# Mutating a minibinder against a fertility inhibition factor

The binder covers a surface built from helices, loops and strands, where exposed tyrosines and prolines lie among charged and polar side chains. This surface belongs to a plasmid fertility inhibition factor family protein from Negativicutes. Every structure and effect described here comes from prediction, and no binding has been measured.

Target sequence: METFFKLAREPYSNSMNAIFRISTDADDVFMKVAKTPCLNDERFVVEVDSKRFLSLWRNTTDTNHIKIARGNILTWKQDRKYKDAVVGFSYGEGNPVPLAEVSCFLLDDKTAYINIANGVTRTIYLMSLGVSKFPIECSGIDQAKLLQNFAGLQNGKFKSVEELIPE

Starting binder, 81 residues: QEIVFKSEHEREMFMEIMEMLPKFSEEQREIFEELFRDFFSGLSFDDLERFFRKNKDLFADDPELYEKAFHLFMNFFQYLI

The binder's fourth helix runs from the target's Y12 past Y91 and P98, ending in a tail beside target T121 and R122. Its third helix meets target D84 and Y91, and its first reaches target T36, P37 and E137. Mutations are always in the binder, and each mutant is compared with the parent sequence, the best design so far.

## E12R, N75T and I81E

Together, E12R, N75T and I81E are predicted to be very harmful. The model cannot place this mutant reliably. In the parent sequence, binder E12 rests on target T36 and P37, binder N75 hydrogen-bonds to target E10 and K32, and binder I81 packs against target D84, A85 and R122. A glutamate near D84 may be repelled, but any of the three mutations could be responsible.

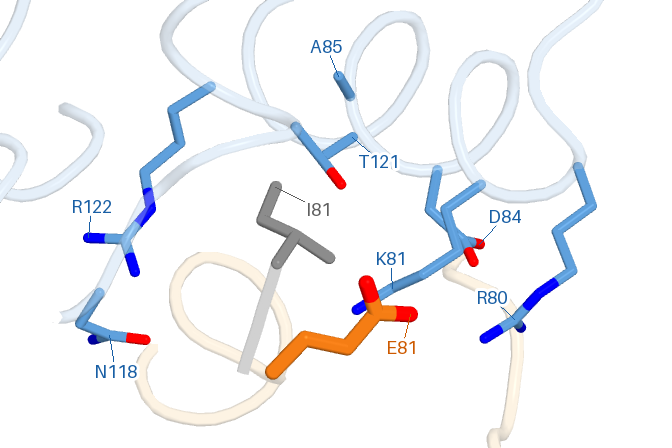
I81E laid onto the parent's pose near target D84, A85 and R122, with the old side chain gray, the new one orange and target residues blue. Throughout, dashed lines are the polar contacts of just the one model drawn; the text counts only contacts that most of the models share.

## M74R

M74R, in the fourth helix, is expected to enhance affinity. Like methionine, arginine lies against target Y91, but its polar tip adds a hydrogen bond to target N95. Binder Q78 and I81 also gain contacts, while binder F77 leaves target D84. A long side chain that both packs and donates a hydrogen bond seems to suit this site. M74R joins the parent sequence.

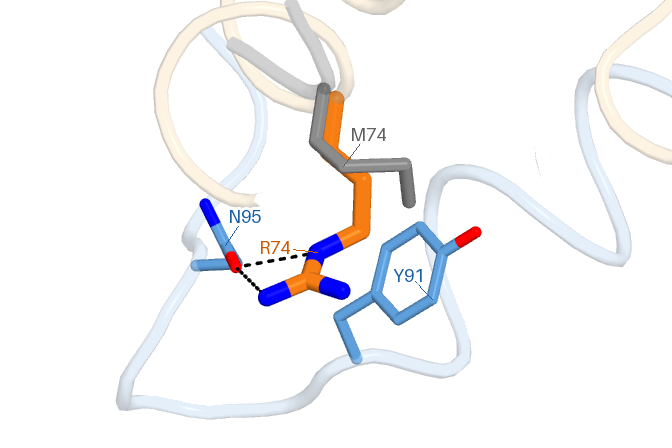
M74R with target Y91 and N95.

## H71F

H71F is predicted to be harmless, and is not kept. Histidine hydrogen-bonds to target E10 and N95 and packs on target P11 and Y12. Phenylalanine cannot make those bonds but touches all of these residues, so broader packing may offset the loss.

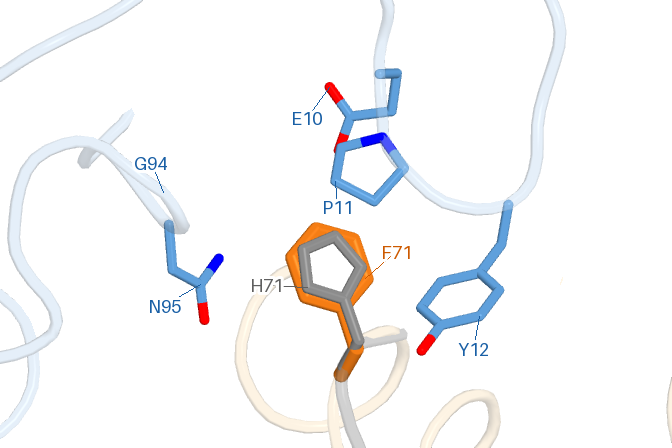
H71F among target E10, P11, Y12 and N95.

## H71I, N75K and I81N

The mutant carrying H71I, N75K and I81N scores far below the parent sequence, and no dependable binding pose emerges. Isoleucine removes the ring beside target P11 and Y12, lysine puts a positive charge where asparagine bonded to target K32, and the tail trades its hydrophobic side chain for a polar one. Each is a plausible cause, and none is isolated.

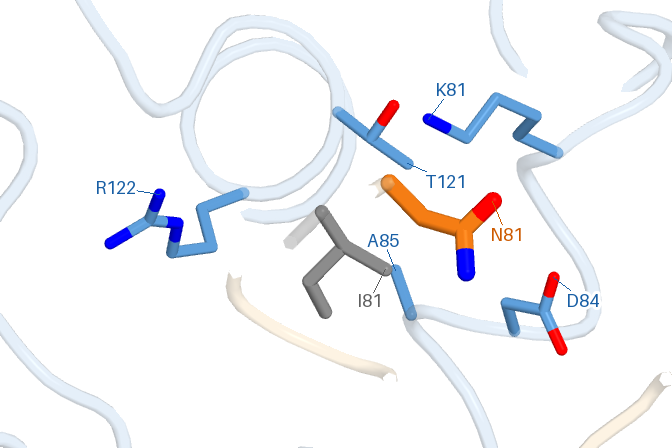
I81N overlaid on the parent's pose beside target D84, A85, T121 and R122.

## E49R

E49R, in the third helix, brings a predicted loss. Glutamate packs against target Y91 and hydrogen-bonds to it, whereas arginine lies on target V87 instead. The tyrosine's hydroxyl probably favors an acceptor here, so E49 stays.

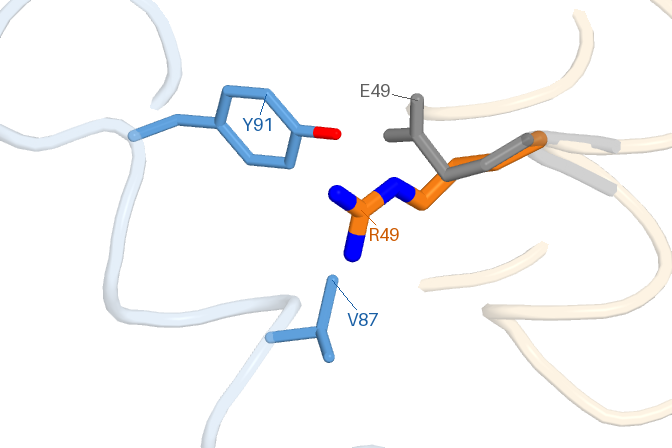
E49R with target V87 and Y91.

## K6R

With K6R, predicted affinity is essentially unchanged. The lysine, in the binder's opening loop, only grazes target A117 and N118. Arginine comes near the like charge of target K81, apparently at little cost. The parent sequence keeps its lysine.

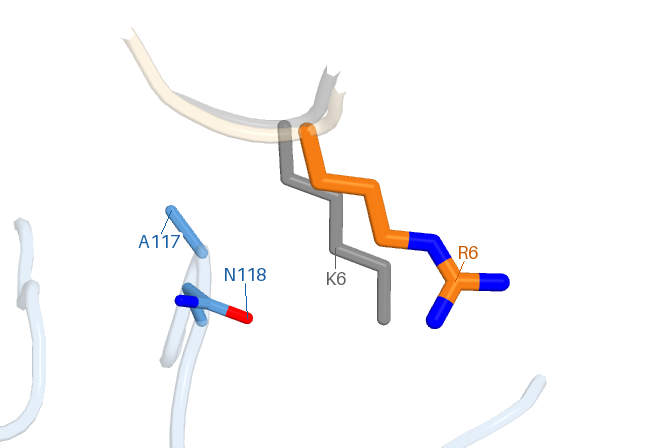
K6R near target A117 and N118.

## K6H, F45Y and E67K

Combining K6H, F45Y and E67K is expected to reduce affinity. Binder positions 6 and 67 remain at the fringe, and tyrosine keeps phenylalanine's packing on target D84, V87, G88 and Y91. Elsewhere, binder E49 stops packing on target Y91 and binder Q78 loses its bond to the backbone of target G88. The added hydroxyl may disturb its neighbors, but the contacts give no clear explanation.

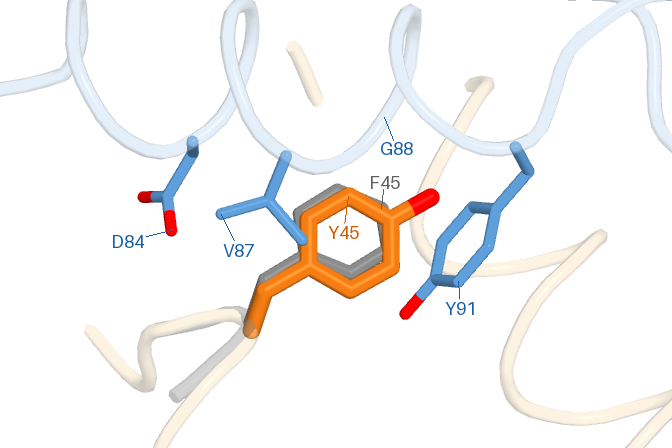
F45Y against target D84, V87, G88 and Y91.

## K68I

K68I scores level with the parent sequence and is set aside. Isoleucine packs on target Y12 as lysine does, and binder L72 joins in. The ring seems content with either aliphatic surface, charged tip or not.

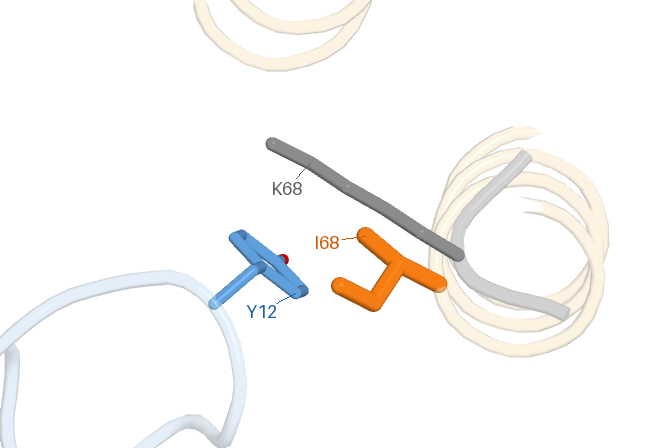
K68I beside target Y12.

## E64F

E64F gives neither a predicted gain nor a loss. Glutamate only brushes target Y12, while phenylalanine packs against it. Extra contact at this edge evidently need not improve a design, and the mutation is dropped.

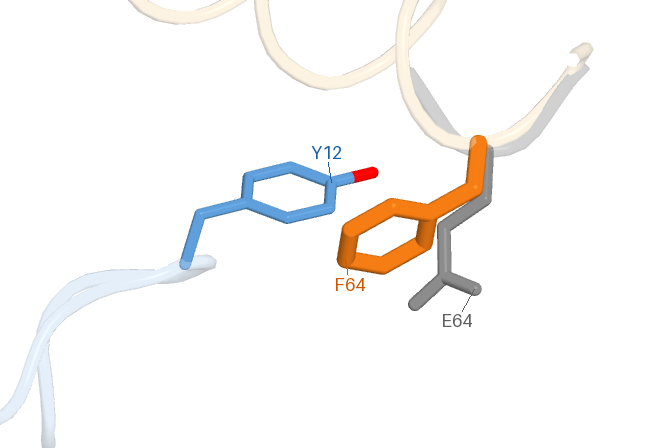
E64F beside target Y12.

## K68Y, H71N and Y79H

A large predicted loss follows from K68Y, H71N and Y79H. Binder Y68 still packs on target Y12, and binder H79 retains the packing on target P98 and the backbone bonds to target N118 and R122. The clearest change is at position 71, where asparagine loses histidine's hydrogen bonds and most of its packing. Losing that ring is a likely cause, though the other mutations may contribute.

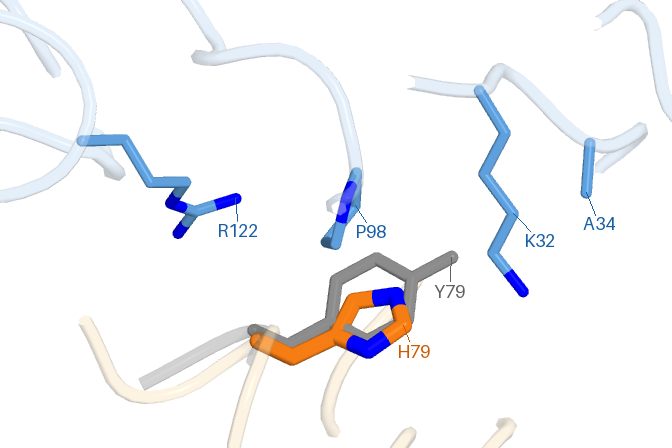
Y79H with target K32, A34, P98 and R122.

## H9K, F45Y and E64K

The combination of H9K, F45Y and E64K is predicted to be harmful. Histidine already bonds to target E137; lysine makes this a salt bridge and adds hydrogen bonds to target T36 and the backbone of A34. Binder Y45 keeps the old contacts, and binder K64 has no lasting partner. These contacts do not account for the loss. F45Y now appears in two poorer mutants, which makes it a suspect without isolating it.

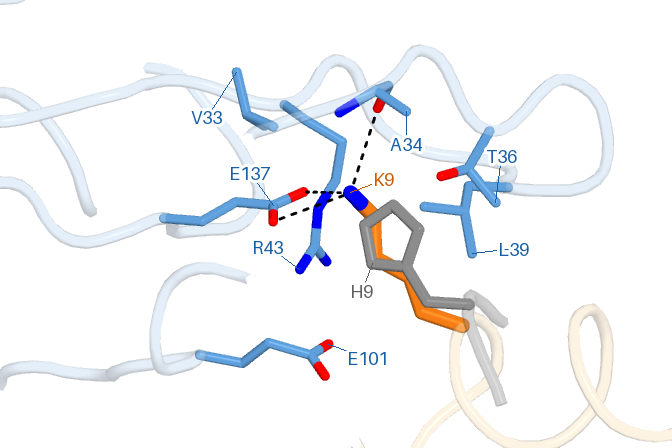
H9K among target A34, T36, L39, E101 and E137.

## E12D

E12D, in the first helix, is predicted to be neutral. The shorter aspartate keeps the charge but gives up most of the packing on target T36 and P37, suggesting that this packing matters little. The parent sequence stands.

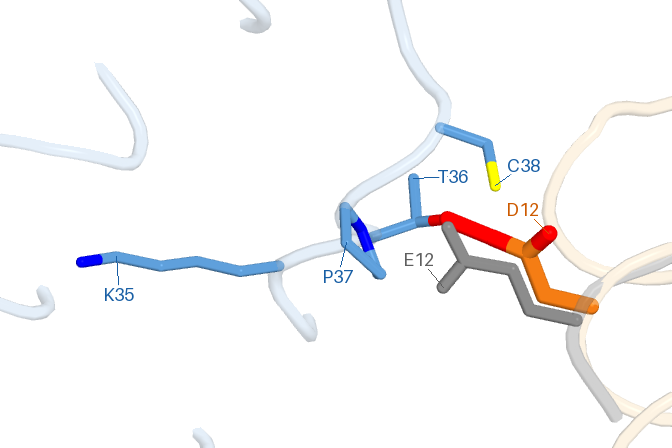
E12D near target T36, P37 and C38.

## E8D

E8D leaves expected affinity about where it was and is not adopted. Glutamate skims target T36, while aspartate settles against target L39, and binder H9 stops packing on T36. This margin appears to tolerate small rearrangements.

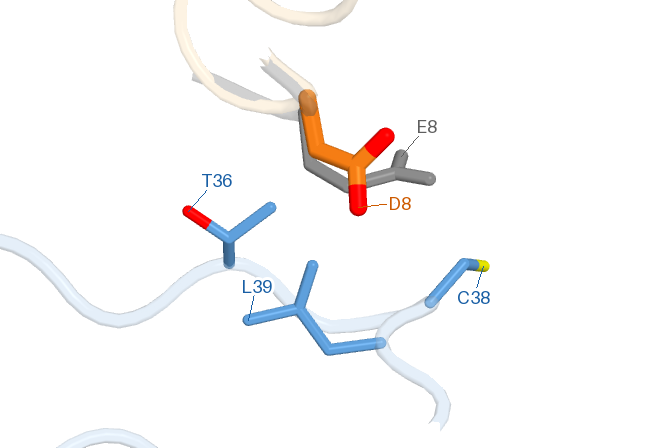
E8D near target T36, C38 and L39.

## E8L, E49R and K68R

E8L, E49R and K68R together are expected to reduce affinity sharply. Binder L8 reaches target L39 and binder R68 stays on target Y12, but binder R49 loses the bond to target Y91 and finds no stable replacement. E49R is unfavorable alone, so it probably explains part of the drop; the contacts leave the rest unexplained.

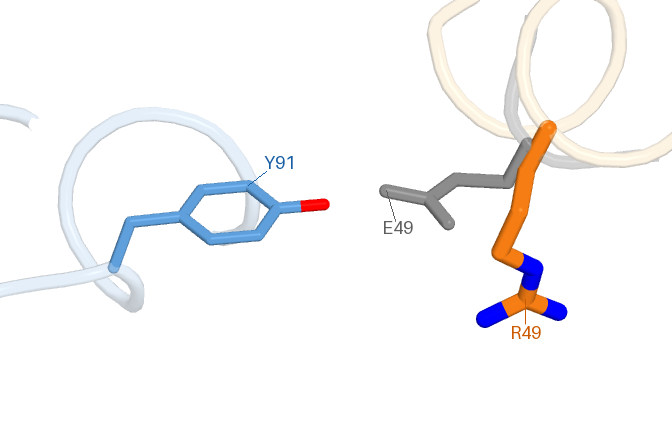
E49R with target Y91.

## F45L, H71Y and I81L

F45L, H71Y and I81L yield a predicted gain. Leucine at 45 packs on less of the target than phenylalanine but keeps V87, Y91 and the backbone bond to D84. Tyrosine at 71 retains the hydrogen bond to target E10 and the packing on P11 and Y12, and now packs on N95 rather than bonding to it. Leucine at 81 covers the same target residues as isoleucine, though a backbone bond to R122 goes. Binder F77 also returns to target D84.

Tyrosine may combine the merits of histidine and phenylalanine, but no single mutation can be credited. All three enter the parent sequence.

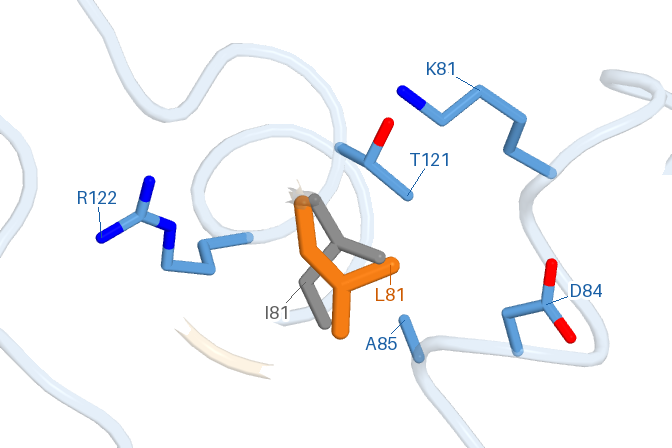
I81L against target K81, D84, A85, T121 and R122.

## L80S

L80S, ending the fourth helix, is predicted to be harmless but no improvement, so leucine stays. This position bonds to target K81 through its backbone, which serine does equally well. Nearby, binder K6 replaces binder E10 as a hydrogen-bond partner of target N118.

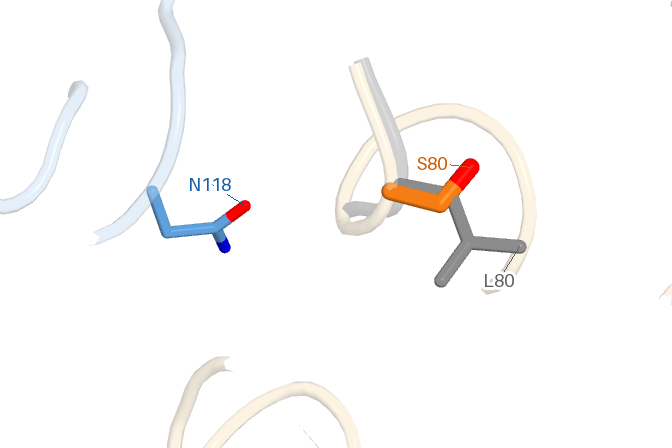
L80S near target N118.

## What this target wants from a binder

The best design carries F45L, H71Y, M74R and I81L. It scores above the starting binder, and its interface is modelled with confidence.

Final sequence: QEIVFKSEHEREMFMEIMEMLPKFSEEQREIFEELFRDFFSGLSLDDLERFFRKNKDLFADDPELYEKAFYLFRNFFQYLL

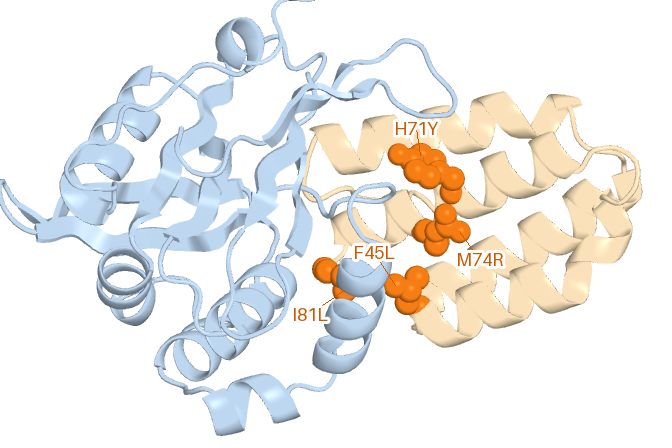
The final complex, with the target pale blue, the binder pale orange and the side chains that differ from the start as orange spheres.

Around target Y91, the predictions favor partners that both pack and hydrogen-bond: glutamate at binder position 49, and arginine at 74, reaching target N95. These two preferences rest on single mutations. Leucine at 45 fits alongside them.

The predictions also favor a ring at binder position 71 against target P11 and Y12, with tyrosine able to bond to target E10. They support keeping binder N75 beside target K32, binder Y79 on target P98, and an aliphatic side chain at 81, although this evidence comes from combined mutations. Binder Q78 bonds to the target's backbone and is never varied. Positions 6, 8, 12, 64, 68 and 80 each tolerate a substitution without predicted benefit.

Avoid arginine at 49. Be wary of tyrosine at 45, a non-aromatic residue at 71, replacements for N75, and a polar or charged residue at 81, all of which occur only in mutants predicted to bind less well.